# Fitting a nanobody to a putative dUTPase

The site on this target, a putative deoxyuridine 5'-triphosphate nucleotidohydrolase from the DPANN group, mixes greasy, polar and charged residues across strands and loops. A binder has to match that patchwork while compensating any polar group it strips of water.

Target sequence: MSVKNGNFVAGCIAQDINKDIQTQPCGFDLTLKEIYEITGAGTIGFLNKNLPEYKKIFDSNEAVQIFLKKGTYKIIFNEIVKIPKNCIGLVFPRSTLLRMGCEIHTAVWDAGYVGRGEALLNVFNEHGIYMEKNTRICQMILQEADNPLKTYNGNYQYSNM

Starting nanobody: EVQLLESGGGEVQPGGSLRLSCAASGFTFRELAMSWYRQAPGKQREWVSTIYYSGGTEYAESVKGRFTISRDNAKNTLYLQMSSLRAEDTAVYYCAKGRLKNGQVYLFLGDIEYWGQGTLVTVKP

A model of the two together, with the target as the first chain:
Amino acid sequence: MSVKNGNFVAGCIAQDINKDIQTQPCGFDLTLKEIYEITGAGTIGFLNKNLPEYKKIFDSNEAVQIFLKKGTYKIIFNEIVKIPKNCIGLVFPRSTLLRMGCEIHTAVWDAGYVGRGEALLNVFNEHGIYMEKNTRICQMILQEADNPLKTYNGNYQYSNM
Amino acid sequence: EVQLLESGGGEVQPGGSLRLSCAASGFTFRELAMSWYRQAPGKQREWVSTIYYSGGTEYAESVKGRFTISRDNAKNTLYLQMSSLRAEDTAVYYCAKGRLKNGQVYLFLGDIEYWGQGTLVTVKP
Repeated sequence: MSVKNGNFVAGCIAQDINKDIQTQPCGFDLTLKEIYEITGAGTIGFLNKNLPEYKKIFDSNEAVQIFLKKGTYKIIFNEIVKIPKNCIGLVFPRSTLLRMGCEIHTAVWDAGYVGRGEALLNVFNEHGIYMEKNTRICQMILQEADNPLKTYNGNYQYSNM
Repeated sequence: EVQLLESGGGEVQPGGSLRLSCAASGFTFRELAMSWYRQAPGKQREWVSTIYYSGGTEYAESVKGRFTISRDNAKNTLYLQMSSLRAEDTAVYYCAKGRLKNGQVYLFLGDIEYWGQGTLVTVKP
């Protein structure tokens, strides 16, 4: 099983901003589209869940930059990702974001998932950060999976498309 | 009160160079992305270039490689270095402060909150 090179990952991506800049040796950078505040409680149970309420506070199609105070945010990427049926996706923050006292996380991107993904952004820096529209915030890698039991058919298939 | 004062316009021969300045006051200049726009006679204003908080820059395709936007945050001044000037660059050039809302800066034409009075650049035939 192997980690795919950047050209392979780029081939699984649509609506990227600049393919040459975003392509990495073994991954592909994802870019900022939208930012949301989380404005309510959520519920997660063994069989059921209710997502919290969100408030959009940034859209790359409407504004050119934002200042983010320390806090927790939901991010939507520009890119539509089509995870191959024989791979999973893993996402890691760019080291520059980590150096600014921030972190970004996603869940595992299951084989067969198609959608405009979401991420959790934490700004731990008490002084906040400035983010520009369409900036590269994290890198996706694809890892081959050994016969996934089934492809993704969850609640978020085709999300944010 | 917000003020934007452009200067540095004038007449120039084709292939020549000019440096425009925009002195800004009445807001926290360093925190905002800033833009240059231009308006040729009989045309709508068009975007020329933007400089972001990070120092990153964007250019309209028609000026890319010939114009350089920059800023001096200590002097609250925005610059546009223009080179290889052509007749189609003849226009009034405006610096633009967009709308600030909830920490967001909006700089698309319909969002421009304040304009300078403009400085005329004429490229002679």

All structures and outcomes here come from a structural model, so they are plausible predictions that no measurement has checked. Residues are numbered sequentially along each chain, without an antibody scheme. Each variant is a nanobody mutation made on, and compared with, the best design so far, called the baseline.

## p.Tyr52Phe

Q: The starting design has no reliable placement on the target, so the partners of Tyr52 in CDR2 are unknown. What does removing its hydroxyl do?

A: The variant ranks worse. Its placement is also uncertain, so contacts cannot explain why.

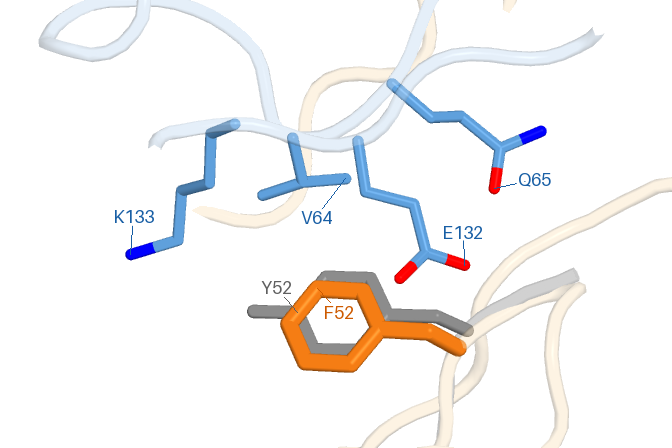
The p.Tyr52Phe mutation, with the old side chain gray, the new one orange, and target Val64, Gln65, Glu132 and Lys133 blue. In every panel, a dashed line is a polar contact in that particular model; some don't hold up in repeat predictions, and the text doesn't count them.

## p.Gln104Val

Q: Gln104 in CDR3 likewise has no assignable partners. How does valine compare?

A: It is predicted to improve binding and becomes the baseline. The nanobody now has a defined placement, with Val104 against target Phe58 and Ile66. A compact hydrocarbon probably suits these nonpolar residues better than an amide.

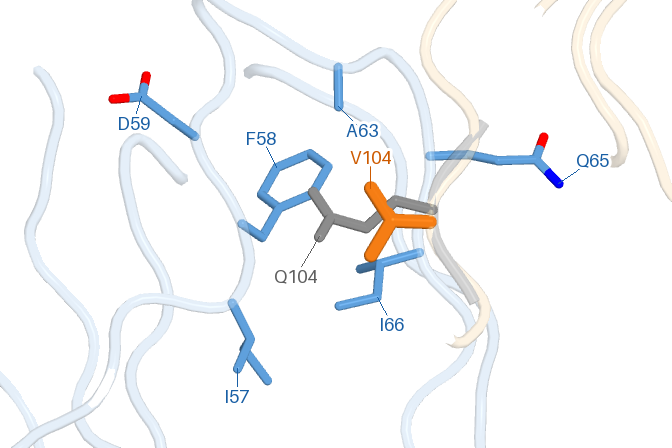
The p.Gln104Val mutation with target Phe58 and Ile66.

## p.Phe108Lys

Q: Phe108 in CDR3 rests against target Asn61, Glu62, Ala63 and Lys133. What happens with lysine?

A: Computed binding goes up, and the mutation is kept. Lys108 hydrogen-bonds to the backbone of target Asn61, while a backbone hydrogen bond from binder Tyr53 moves from target Gln65 to Glu132. An amine may suit this polar loop better than a ring.

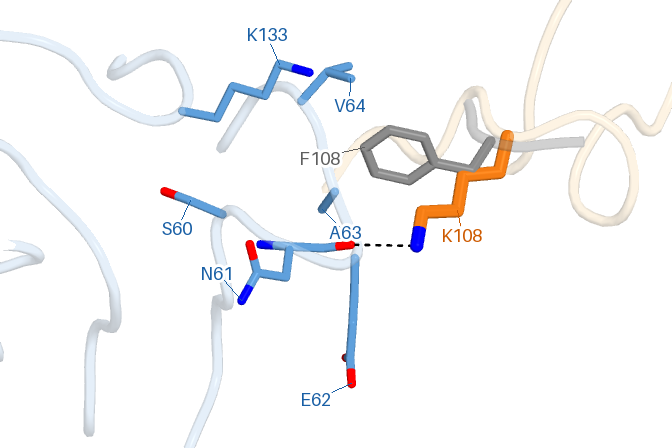
The p.Phe108Lys mutation beside target Asn61, Glu62 and Ala63.

## p.Tyr52Phe

Q: Binder Tyr52 now touches target Val64, Glu132 and Lys133. How does phenylalanine fare in this setting?

A: It ranks about the same and is not adopted. The ring keeps those partners, though the backbone bond from binder Tyr53 returns to target Gln65. The hydroxyl seems dispensable on this baseline.

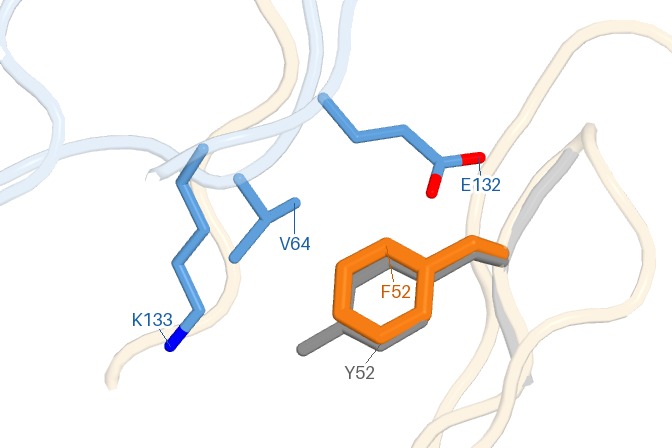
The p.Tyr52Phe mutation with target Val64, Glu132 and Lys133.

## p.Val104Lys

Q: Binder Val104 sits against target Phe58 and Ile66. What does lysine do there?

A: It is predicted to bind worse. Lys104 keeps both partners, touches target Ile57 and hydrogen-bonds to its backbone. However, binder Ala33 loses its backbone bond to target Gln65, and binder Glu58 its salt bridge to target Lys133. The longer chain may shift the whole nanobody.

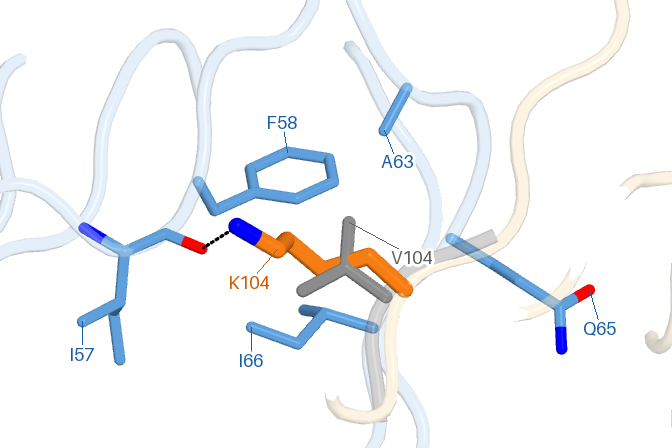
The p.Val104Lys mutation near target Ile57, Phe58 and Ile66.

## p.Val104His

Q: What if histidine takes the place of Val104 against target Phe58 and Ile66?

A: The variant ranks far worse and cannot be placed reliably. A larger, polar ring is probably a poor match for this patch.

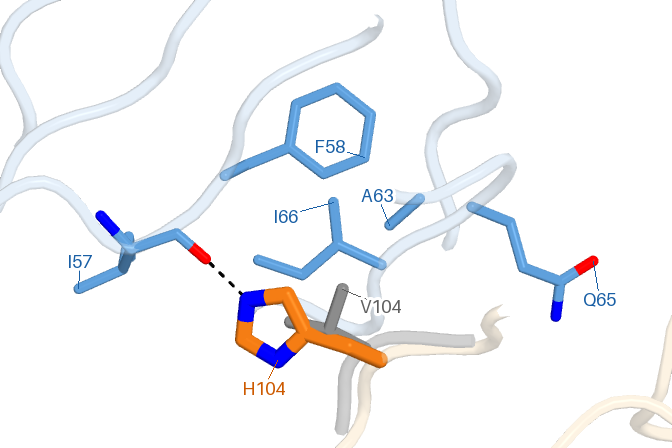
The p.Val104His mutation with target Phe58 and Ile66.

## p.Tyr106Leu

Q: Tyr106 in CDR3 lies on target Glu62 and Ala63. How does leucine compare?

A: Computed binding goes down. Leu106 reaches only Ala63, and binder Val104 loses touch with target Phe58. The broad ring may both cover this loop and help position CDR3.

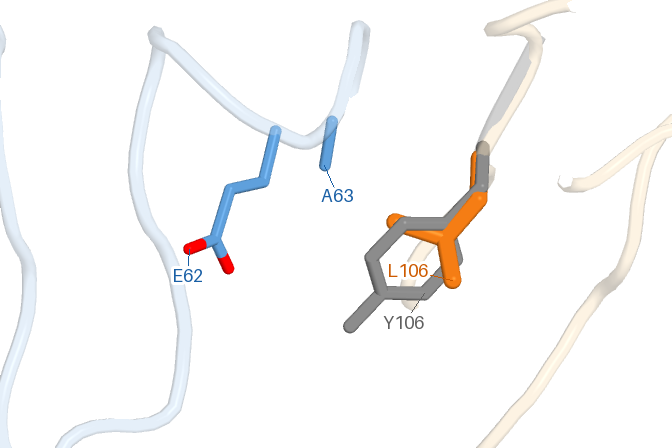
The p.Tyr106Leu mutation beside target Glu62 and Ala63.

## p.Val104Tyr

Q: Binder Val104 meets the aromatic Phe58 of the target, along with Ile66. What follows when it becomes tyrosine?

A: The mutation is predicted to impair binding severely, and no dependable placement remains. Together with lysine and histidine, this suggests little tolerance for bulk.

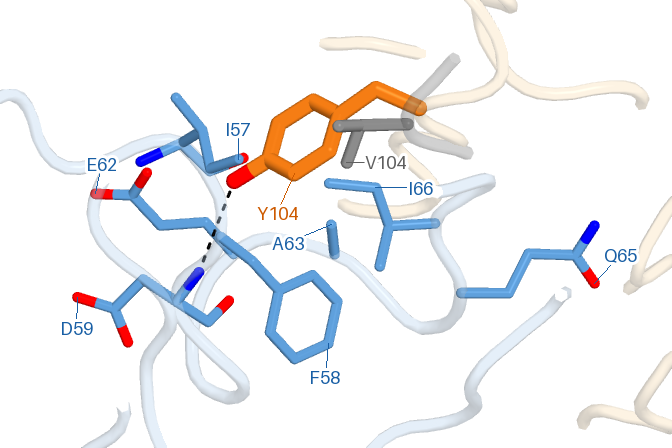
The p.Val104Tyr mutation among target Ile57, Phe58 and Ile66.

## p.Glu58Arg

Q: Glu58 in CDR2 forms a salt bridge with target Lys133. What does reversing its charge do?

A: It is predicted to destabilize the complex greatly. Arg58 finds no lasting partner, probably because Lys133 repels it. Backbone bonds from binder Ala33 to target Gln65 and from binder Tyr53 and Ser54 to target Glu132 disappear, though Tyr53 gains one to Gln65.

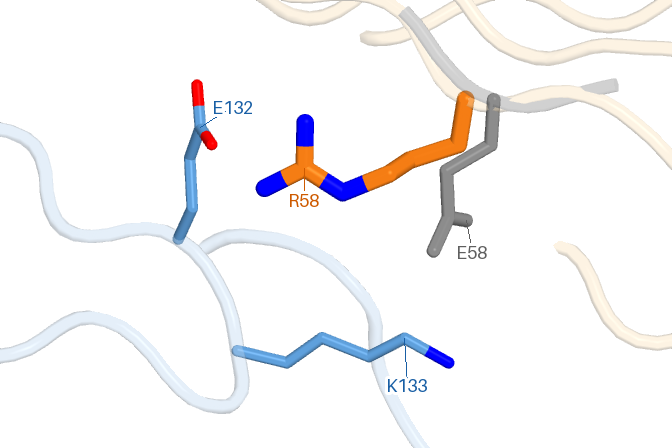
The p.Glu58Arg mutation with target Glu132 and Lys133.

## p.Tyr52Met

Q: Binder Tyr52 presents a ring to target Val64, Glu132 and Lys133. What about flexible methionine?

A: Computed binding is essentially unchanged, and tyrosine stays. Met52 touches the same residues, suggesting that aromaticity is not required.

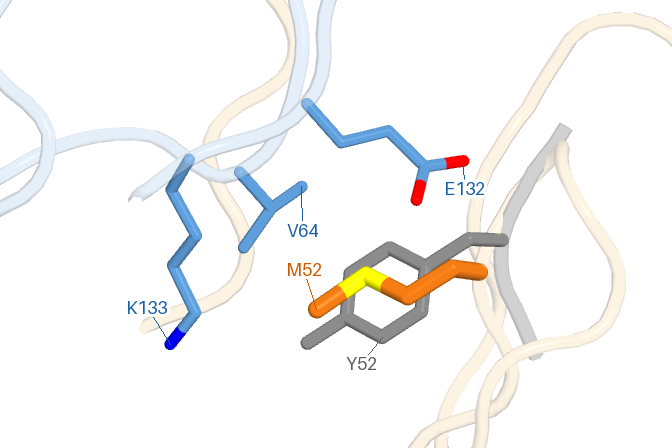
The p.Tyr52Met mutation near target Val64, Glu132 and Lys133.

## p.Tyr53Ile

Q: Tyr53 in CDR2 leans on target Tyr130 and makes a backbone hydrogen bond to Glu132. How does isoleucine fare?

A: It is predicted to bind better and joins the baseline. Ile53 gives up that bond but fits against target Gln65 as well as Tyr130. Its shorter, branched shape may nestle more closely against these strands.

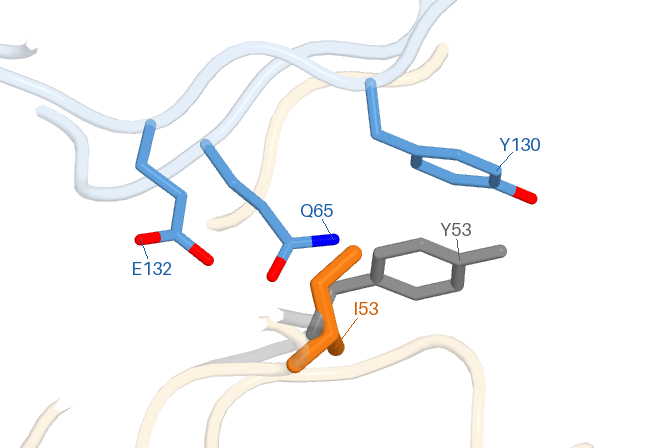
The p.Tyr53Ile mutation with target Gln65, Tyr130 and Glu132.

## p.Ala33Tyr

Q: Ala33 in CDR1 makes a backbone hydrogen bond to target Gln65. What does a much larger side chain do?

A: Computed binding drops sharply. Tyr33 keeps the bond and reaches target Val64, but binder Val104, Tyr106 and Lys108 lose their respective links to target Phe58, Glu62 and Asn61. The ring probably wedges CDR3 away.

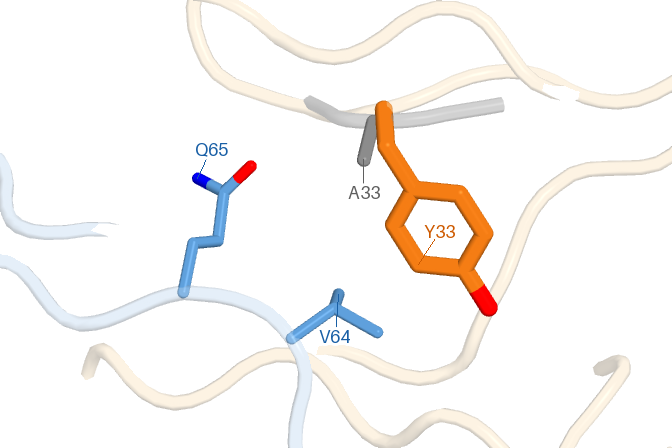
The p.Ala33Tyr mutation beside target Val64 and Gln65.

## p.Val104Tyr

Q: With Ile53 in the binder, Val104 still contacts target Phe58 and Ile66. How does tyrosine fare now?

A: It again ranks far worse, leaving the placement uncertain. The change in CDR2 apparently makes no room for a ring here.

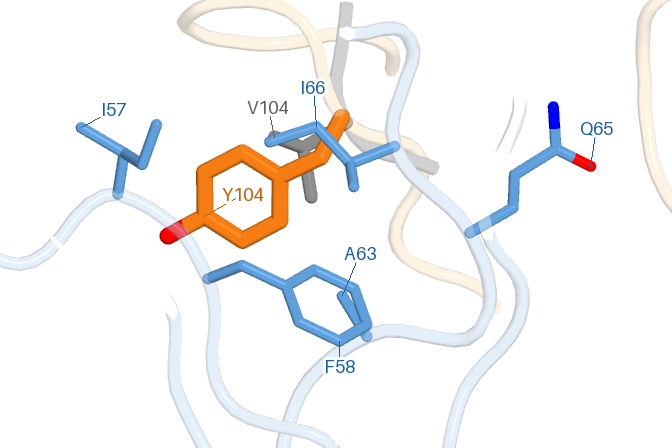
The p.Val104Tyr mutation with target Phe58, Gln65 and Ile66.

## p.Ser54Arg

Q: Ser54 in CDR2 hydrogen-bonds to target Glu132 through both backbone and side chain. What happens with positively charged arginine?

A: The variant is predicted to bind far worse. Arg54 only grazes Glu132, and binder Ile53 parts from target Gln65. Serine's short-range geometry seems to matter more than an opposite charge.

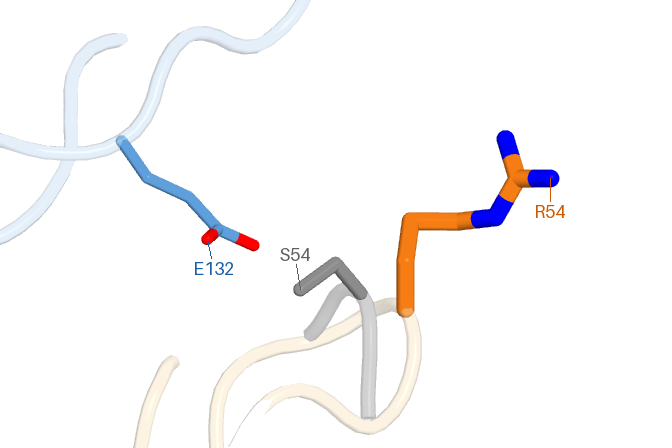
The p.Ser54Arg mutation beside target Glu132.

## p.Ala33Ser

Q: Binder Ala33 holds target Gln65 through a backbone bond. What does adding a hydroxyl do?

A: The ranking hardly moves, so alanine remains. Ser33 keeps that bond and adds a side-chain bond to Gln65, perhaps only repaying the cost of shedding water.

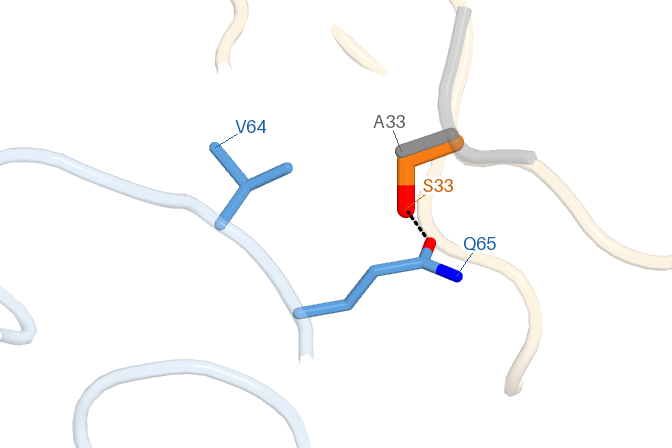
The p.Ala33Ser mutation with target Val64 and Gln65.

## p.Gly103Asn

Q: Gly103 in CDR3 pairs backbone to backbone with target Phe67. How does asparagine compare?

A: Predicted binding stays about level, and glycine is retained. Asn103 preserves the hydrogen bond and also rests on Phe67, suggesting that the backbone does the main work.

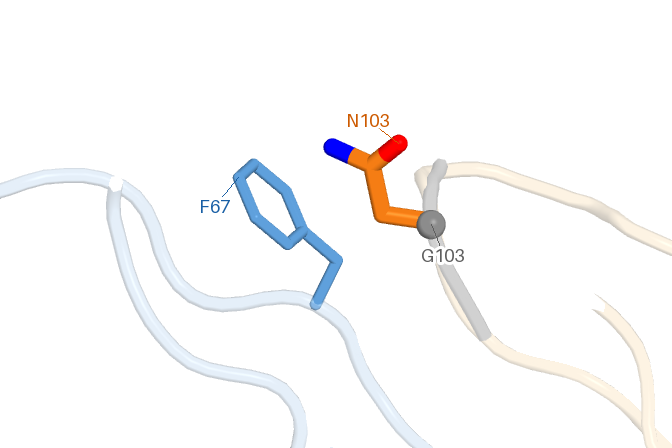
The p.Gly103Asn mutation beside target Phe67.

## p.Leu107Phe

Q: Leu107 in CDR3 contacts target Val64. What does phenylalanine do there?

A: It is predicted to impair binding. Phe107 still touches Val64, so the contacts alone do not explain the decline.

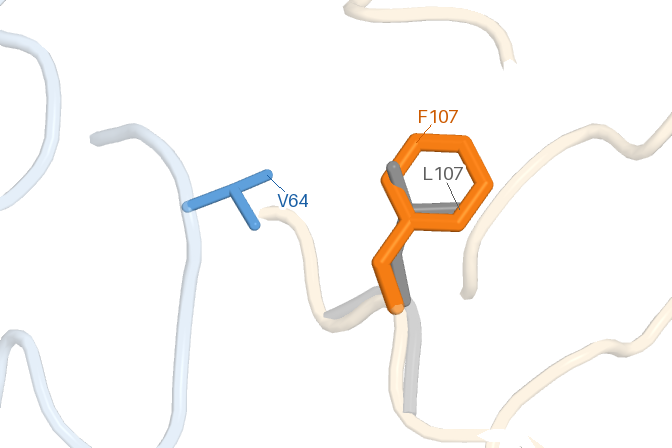
The p.Leu107Phe mutation with target Val64.

## What the predictions favor

The best design carries p.Tyr53Ile, p.Gln104Val and p.Phe108Lys, and it ranks far better than the start.

Final nanobody: EVQLLESGGGEVQPGGSLRLSCAASGFTFRELAMSWYRQAPGKQREWVSTIYISGGTEYAESVKGRFTISRDNAKNTLYLQMSSLRAEDTAVYYCAKGRLKNGVVYLKLGDIEYWGQGTLVTVKP

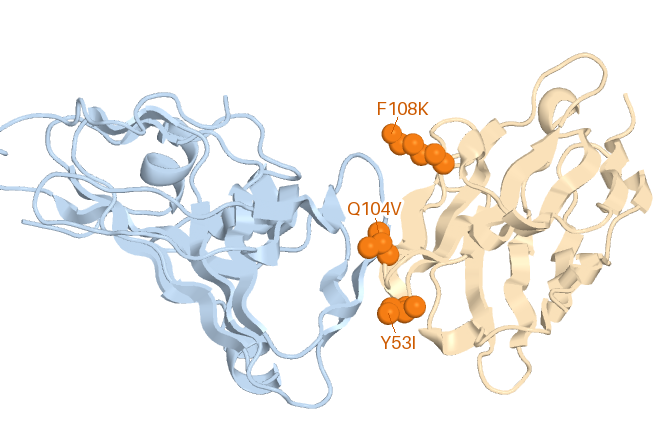
The whole final complex, with the target pale blue, the binder pale orange and side chains that differ from the start as orange spheres.

In the model, CDR3 runs along a target strand, with binder Gly103 bonding backbone to backbone with target Phe67, and binder Val105 with target Val64 and Gln65. Around that pairing, the predictions favor compact, nonpolar valine at binder position 104, tyrosine over leucine at 106, leucine over phenylalanine at 107, and lysine at 108 to reach the target's loop backbone.

In CDR2, they favor branched isoleucine at 53, small, hydrogen-bonding serine at 54 for target Glu132, and an acid at 58 for target Lys133. Binder position 52 accepts tyrosine, phenylalanine or methionine once the placement is defined. In CDR1, Glu31 and Ala33 make backbone bonds to target Gln65, and position 33 is best kept small.

The predictions argue against long or bulky side chains at binder positions 33, 54 and 104, and against a positive charge at 58. A new local contact is not expected to help when it costs established ones elsewhere.